The binder covers a face of short strands and neighbouring loops on an LGFP repeat-containing protein from Microbacterium, where aromatic and aliphatic side chains lie among polar and acidic ones. The structures and outcomes here are all computed, not measured.

Target sequence: QYPTGPVVCGKLQDGCYQNFQGGAISWTESTGAWETHGVIRTYWRAQDFERGEMGYPTGAVKQMSDAAEQSFQGGTARWDAQTDSVSLIR

The starting design is a helical minibinder of 88 residues: MTEKEKREVKALFHIAAALVEFKLERKAGMSFEEFQKLDASAAKEIKKLEKELEKLVKKGSKSEKKKIEKINEKMEKLLEKAVKEANQ

Folding the sequences together gives this model.
């Protein structure tokens, strides 16, 4: 999995990111570096990335048998396999 | 260096360190600890490179940026080899 672009900084909270094949890693001093991909990243983009209510990712994706979750500053993004939808749980 | 350039250098380090863990998990289904048991020599080398990278990030000069990029390349190559080894 190779980078598809350079590190880009100057984001809110002095954040930076770098894109790779299959996802991106976002970093701030307070959150650390976390990867986002797939439907949760697509949802995060739709929520205007770090500029929206979610903020930056704060943890890794946790896979479950019929769901996946990822923590963000503004809540937990949860993908539900039954409905094939992502929502933000506060 | 400008504050933006210092931030980019620090970000390179943290992103590179995170990539090791995420690539092992996503491409090979193992933690770094599991990889360490599989190939302790390669795991030690990766940790050594991470420490060297951390020291260079603290210095934050323009000349250190090139060294950081070169170390990132070495880590990436070791990680690719590690992923192939883990999948066999």
């Amino acid at each position: 999995q190779y980078p598809t672009g350079p590190v880009v900084c100057g984001k809110l909270q002095d954040g930076c990111y770098q894109n790779f094949q299959g996802g991106a890693i976002s970093w701030t001093e307070s959150t650390g570096a976390w990867e986002t991909h797939g439907v949760i990243r697509t949802y995060w983009r739709a929520q205007d990335f770090e500029r929206g209510e979610m903020g930056y990712p704060t943890g890794a994706v946790k896979q479950m048998s019929d769901a996946a979750e990822q923590s963000f500053q503004g809540g937990t993004a949860r993908w539900d396999a039954q409905t094939d939808s992502v929502s933000l749980i506060r | 260096m400008t504050e933006k350039e210092k931030r980019e250098v620090k970000a390179l380090f943290h992103i590179a360190a995170a990539l090791v863990e995420f690539k092992l998990e996503r491409k090979a289904g193992m933690s770094f600890e599991e990889f360490q048991k599989l190939d302790a020599s390669a795991a030690k080398e990766i940790k050594k490179l991470e420490k060297e990278l951390e020291k260079l990030v603290k210095k934050g000069s323009k000349s250190e940026k090139k060294k950081i990029e070169k170390i990132n390349e070495k880590m990436e190559k070791l990680l690719e080899k590690a992923v192939k080894e883990a999948n066999q």

Each mutant is compared with the parent, the best design so far. Edits always name binder residues, and target residues are marked as such.

## A18F and E80F

What do two phenylalanines do? A18, in helix 1, rests on target I25 and A33, and E80, in helix 4, hydrogen-bonds to target Y2. Predicted binding is sharply reduced, with no reliable pose. A ring may crowd the space alanine fills, and phenylalanine cannot keep the hydrogen bond, so either edit could be responsible.

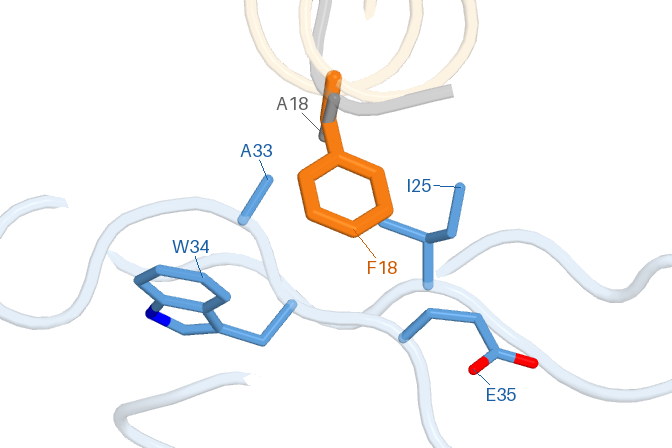
A18F near target I25, A33, W34 and E35, with the old side chain gray, the new one orange and target residues blue. Throughout, dashed lines are the polar contacts of just the one model drawn; a bond that most other predictions lack is treated as absent in the text.

## H14E, L53Q and E76L

How do edits across three helices fare? H14 lies against target W27, L53 in helix 3 has no lasting target contact, and E76 grazes target Q1, Y2 and P3. Predicted binding is improved, and this mutant becomes the parent. E14 adds a hydrogen bond to target W27, L76 packs against target P3, and Q53 stays clear. A carboxylate suits the indole NH and leucine suits a proline ring, so both may contribute.

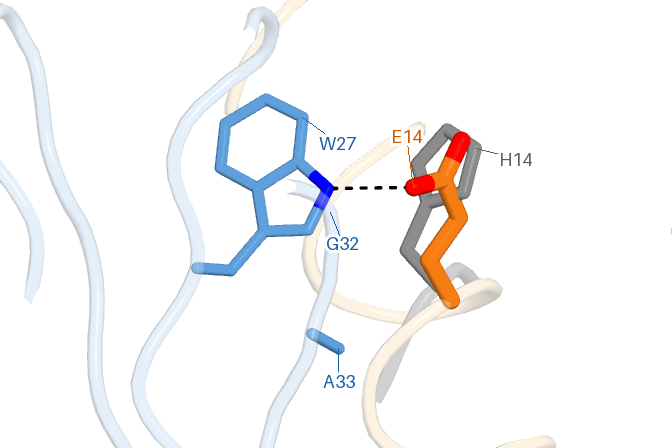
H14E beside target W27, G32 and A33.

## L19P and F22H

Can helix 1 take proline and histidine? L19 covers target F20 and I25, while F22 leans on target E35. Predicted binding is greatly reduced, and no dependable pose emerges. Proline lacks the backbone NH a helix needs and probably distorts this one, though histidine may share the blame.

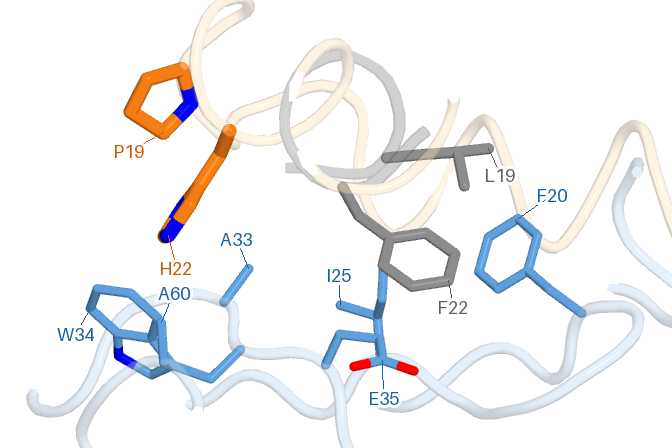
L19P and F22H, laid onto the parent's pose, near target F20, I25, A33 and E35.

## E8Q and L12K

What follows from a shift toward positive charge? E8 touches target C9, and L12 touches target V7. The mutant's predicted binding is much reduced. Q8 and K12 keep the same partners, so contacts alone do not explain it, although a charged lysine may be costly beside a nonpolar valine.

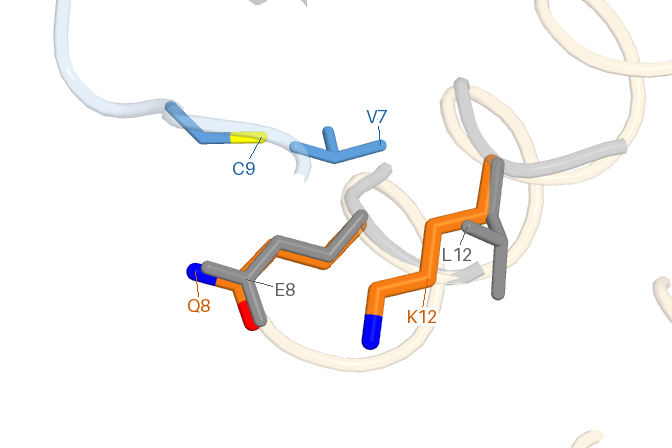
E8Q and L12K with target V7 and C9.

## R7M, L12I and A18K

What if a positive charge moves along helix 1? R7 lies on target W27 and forms a salt bridge with target D14, L12 meets target V7, and A18 meets target I25 and A33. Predicted binding is reduced. M7 and I12 keep their neighbours, K18 also reaches target W34, and binder R26 loses a hydrogen bond to target H37. The missing salt bridge or lysine's bulk could account for the decline.

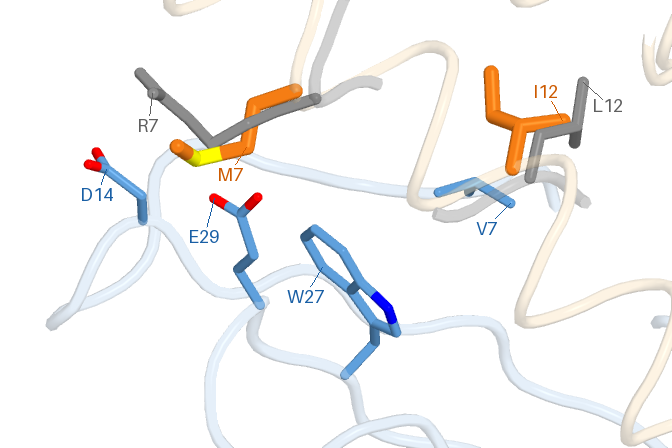
R7M and L12I with target V7, D14, W27 and E29.

## A11M, F22Y and E80S

How does the interface take methionine and two hydroxyls? A11 nestles against target C16 and W27, F22 touches target E35, and E80 now only brushes target Q1. Predicted binding is severely reduced, leaving no trustworthy pose. Methionine may overfill the space at position 11, but no mutant tests it alone.

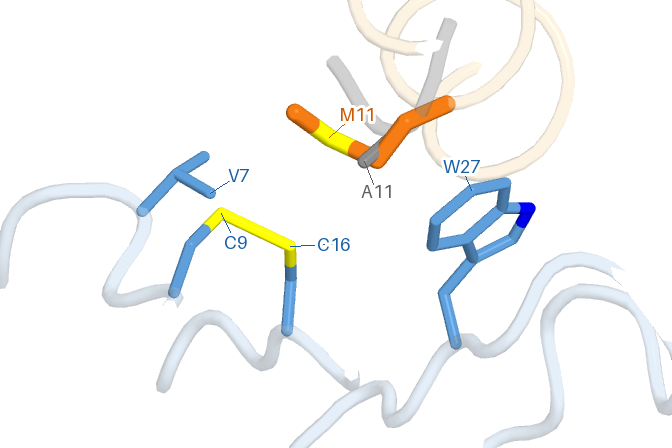
A11M near target V7, C9, C16 and W27.

## K10F and F22N

Can an aromatic ring be added at one site and removed at another? K10 lies along target W27 and pairs with target E29, and F22 contacts target E35. No convincing pose is found, and predicted binding is heavily reduced. Phenylalanine cannot form the salt bridge and asparagine offers little packing surface, so both are plausible causes.

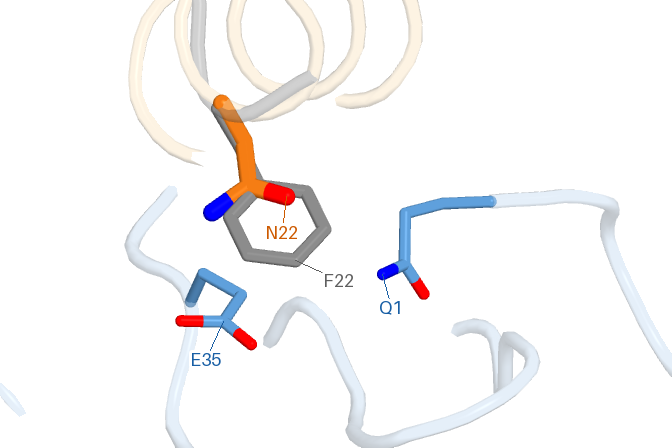
F22N near target Q1 and E35.

## R26K and E80K

What do two lysines bring? R26 forms a salt bridge with target E35 and both packs against and hydrogen-bonds to target H37, while E80 skims target Q1. Predicted binding is reduced by a wide margin. K26 keeps only the hydrogen bond, and K80 settles against target Y2. The charge reversal at position 80 may matter, but the two edits cannot be separated.

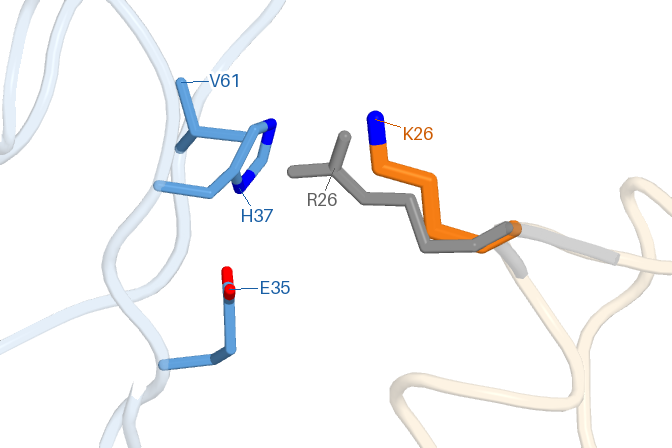
R26K with target E35, H37 and V61.

## I15V and F22Y

What about one methyl fewer and one hydroxyl more? I15 sits among target V7, Y17, F20, I25 and W27, and F22 is next to target E35. Predicted binding is strongly reduced, and the binder finds no reliable placement. Valine probably leaves this hydrophobic hollow underfilled, though it is not tested alone.

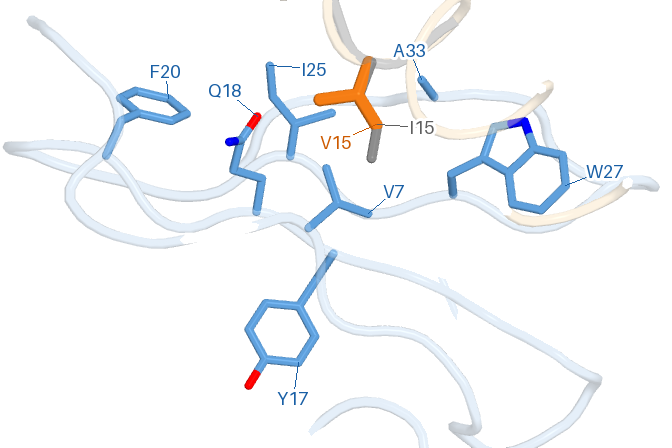
I15V among target V7, Y17, Q18, F20, I25, W27 and A33.

## E8K, E14V and I15M

How do three edits along one helical face fare? E8 touches target C9, E14 hydrogen-bonds to target W27, and I15 occupies the hollow beside it. Here predicted binding is greatly reduced, without a credible pose. Valine cannot make the hydrogen bond, methionine differs in shape from isoleucine, and lysine reverses a charge; any of these could contribute.

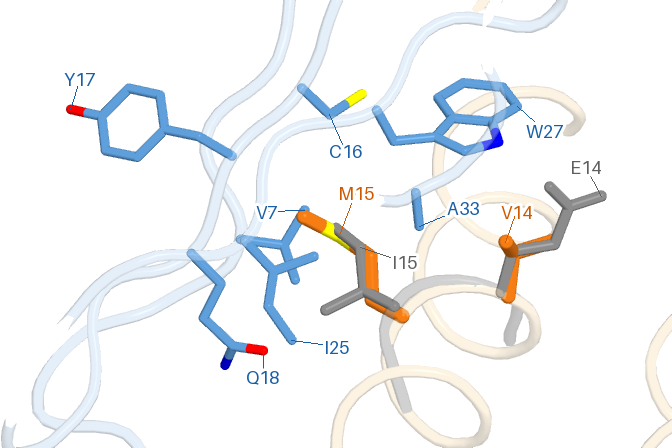
E14V and I15M near target V7, C16, Y17, I25 and W27.

## K10R and R26Q

What happens when two salt-bridging residues are edited? K10 pairs with target E29 and lies on target W27, while R26 engages target E35 and H37. Predicted binding is essentially unchanged, and the parent stays. R10 preserves both contacts, Q26 merely grazes target Q1, and binder F22 gains target H37. The salt bridge at position 26 therefore seems dispensable.

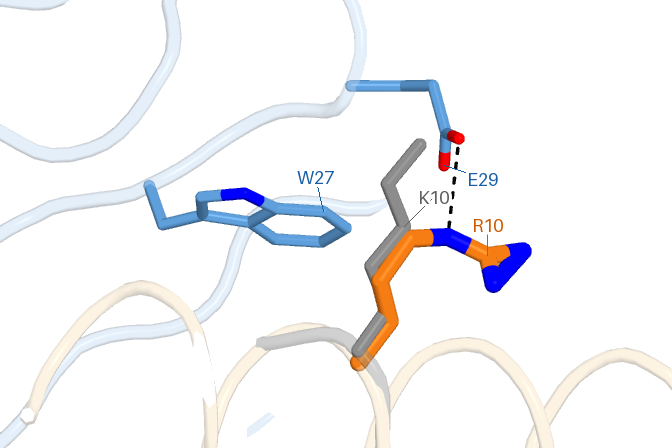
K10R beside target W27 and E29.

## L19A and F22Y

What does tyrosine do with a smaller neighbour? L19 spans target F20 and I25, and F22 rests on target E35. Predicted binding is about unchanged, so neither edit is kept. A19 retains only target F20, Y22 stays on target E35, and binder I15 gains target C16. This tolerance suggests that the earlier F22Y mutants suffer mainly from their other edits.

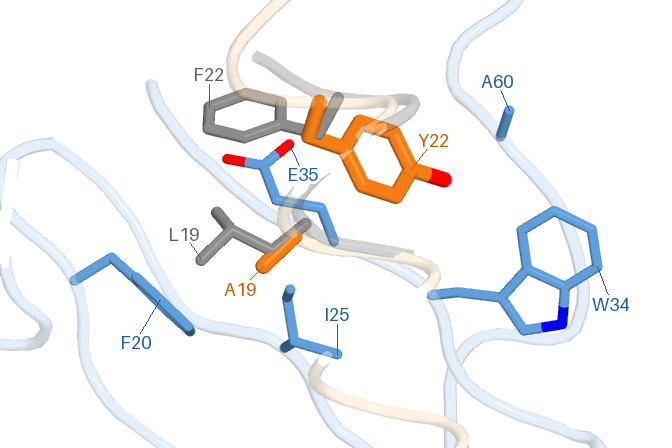
L19A and F22Y with target F20, I25, W34 and E35.

## L12A and R26E

What comes of a shorter side chain and a reversed charge? L12 packs against target V7, and R26 engages target E35 and H37. Predicted binding is improved, and both edits enter the parent. A12 hardly reaches target V7 and E26 has no steady partner, but binder K65 and E69, in helix 4, now hydrogen-bond to the backbone of target V7. Removing leucine may let that helix approach, although the credit belongs to the pair of edits.

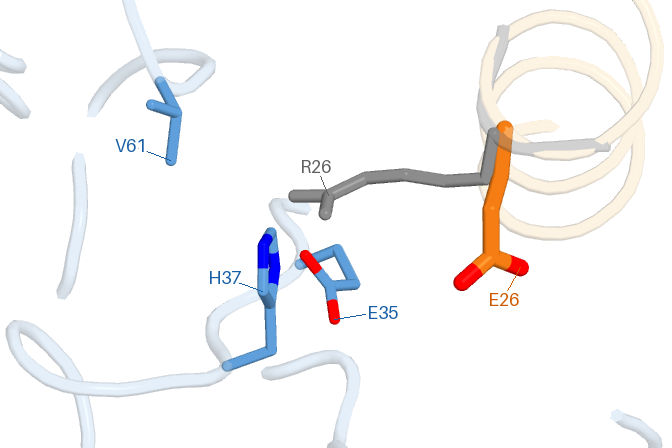
R26E near target E35, H37 and V61.

## R7S, A18M and L19Q

What if bulk and polarity are redistributed? R7 pairs with target D14 and lies on target W27, A18 faces target I25 and A33, and L19 covers target P3, F20 and I25. Predicted binding is far reduced. S7 loses the salt bridge, M18 extends to target W34, and Q19 gives up target P3 while hydrogen-bonding to the backbone of target Q1. The new contacts apparently cannot offset the lost charge pair, crowding at 18 or polarity at 19.

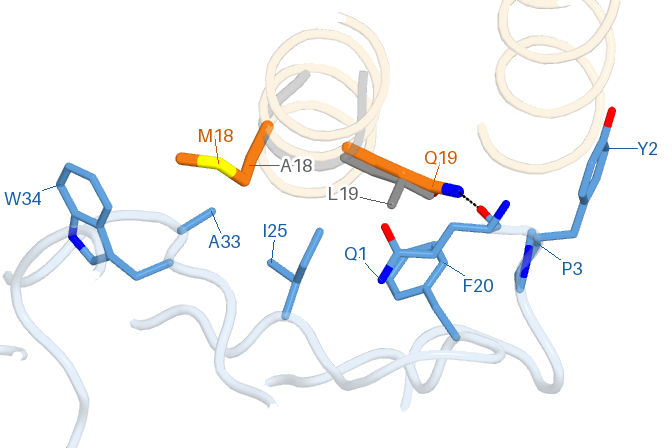
A18M and L19Q with target Q1, P3, F20, I25, A33 and W34.

## F22K, K27N and E69W

Can a ring move from helix 1 to helix 4? F22 contacts target E35 and H37, K27 brushes target Q1, and E69 touches target P6 and hydrogen-bonds to the backbone of target V7. Predicted binding is markedly reduced. K22 forms a salt bridge with target E35, N27 loses contact, and W69 shifts to target P3 and Q18. Both E69's and K65's bonds to the target backbone vanish, a likely cost alongside the loss of F22's ring.

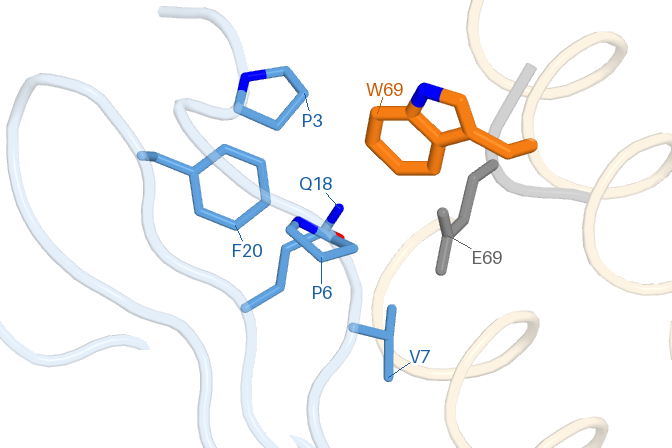
E69W near target P3, P6, V7, Q18 and F20.

## K23H and L76H

How do histidines suit the target's N-terminus? K23 lies against target Q1, and L76 lightly touches target Y2 and P3. The result is reduced predicted binding. H23 makes no lasting contact, H76 moves to target Q1, and binder E69 stops packing on target V7. A polar ring at 76 may suit the proline less well than leucine does.

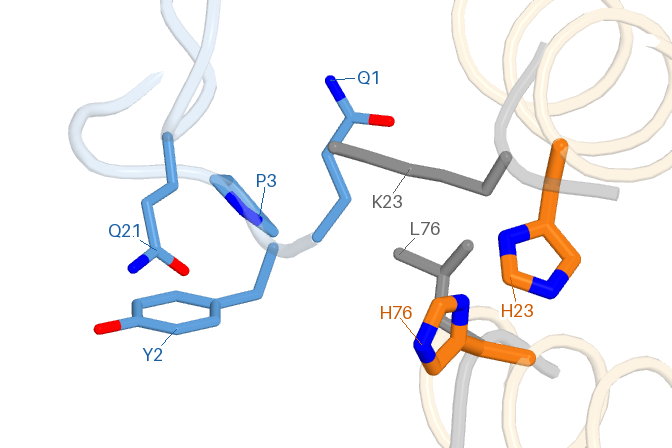
K23H and L76H with target Q1, Y2, P3 and Q21.

## K23N and K27E

What does replacing two lysines do? K23 rests on target Q1, which K27 only skims. Predicted binding is roughly unchanged, and the parent is retained. N23 hydrogen-bonds to the backbone of target Q1, E27 still skims it, and the backbones of binder L76 and K77 bond to target Y2. Extra bonds to this probably flexible terminus seem worth little.

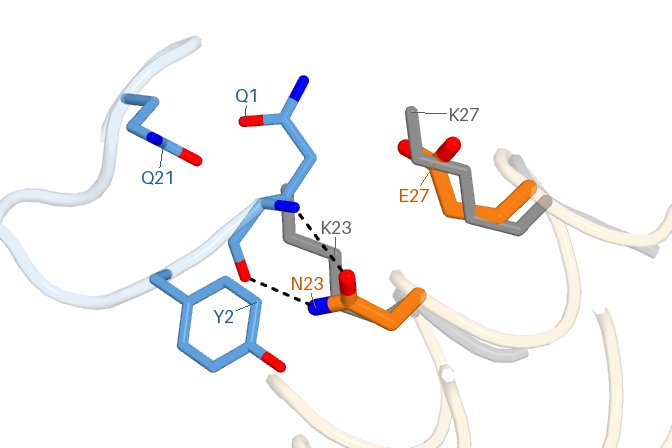
K23N and K27E near target Q1, Y2 and Q21.

## E21L and K27T

Do residues at the margins matter? E21, in helix 1, has no steady target contact, and K27 just reaches target Q1. Predicted binding is improved, and both edits are kept. Neither L21 nor T27 holds a contact with the target, so the interface does not explain the gain; leucine may stabilize the binder's own helix.

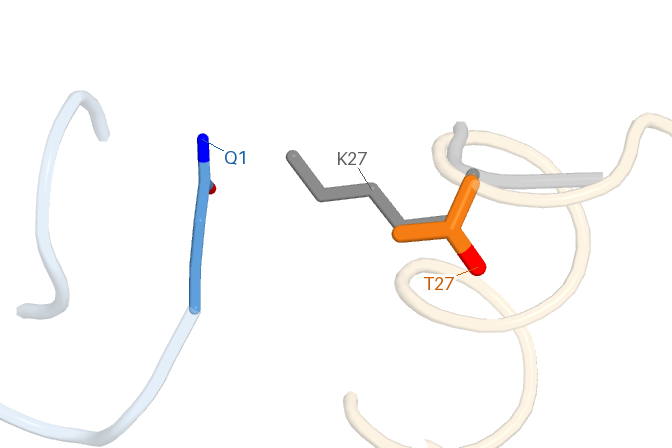
K27T near target Q1.

## What the target wants

The best design overall carries L12A, H14E, E21L, R26E, K27T, L53Q and E76L. Its modelled interface is confident, and predicted binding is greatly improved over the start.

Final sequence: MTEKEKREVKAAFEIAAALVLFKLEETAGMSFEEFQKLDASAAKEIKKLEKEQEKLVKKGSKSEKKKIEKINEKMLKLLEKAVKEANQ

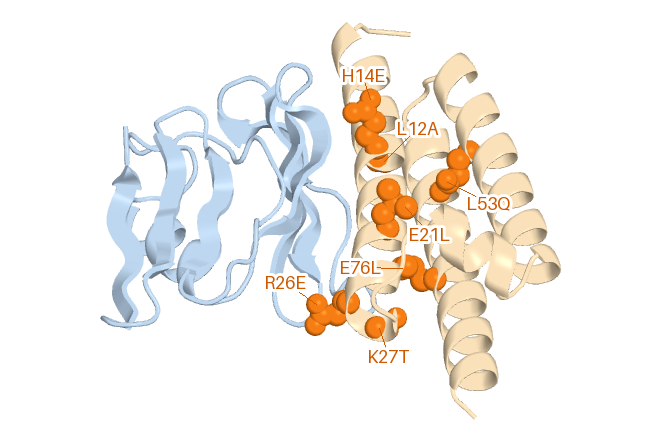
The final complex, with the target pale blue, the binder pale orange and side chains that differ from the start as orange spheres.

Because edits come in groups, individual preferences remain inferences. The predictions favor a nonpolar stripe on helix 1: isoleucine at 15 in the hollow by target I25 and W27, flanked by alanines at 11 and 18. Leucine at 19 and phenylalanine at 22 extend it toward target F20 and E35, with alanine and tyrosine tolerated there as a pair.

Around this stripe, they favor positive side chains at 7 and 10 for target D14 and E29, and glutamates at 8 and 14 for target C9 and W27. A small residue at 12 accompanies hydrogen bonds from K65 and E69 to the backbone of target V7, while L76 and E80 meet target P3 and Y2. Position 26 needs no salt bridge.

The predictions argue against bulk at 11 or 18, lysine at 12, replacing I15, proline within helix 1, and edits that remove the salt bridges at 7 and 10 or the bonds to the target's backbone at V7.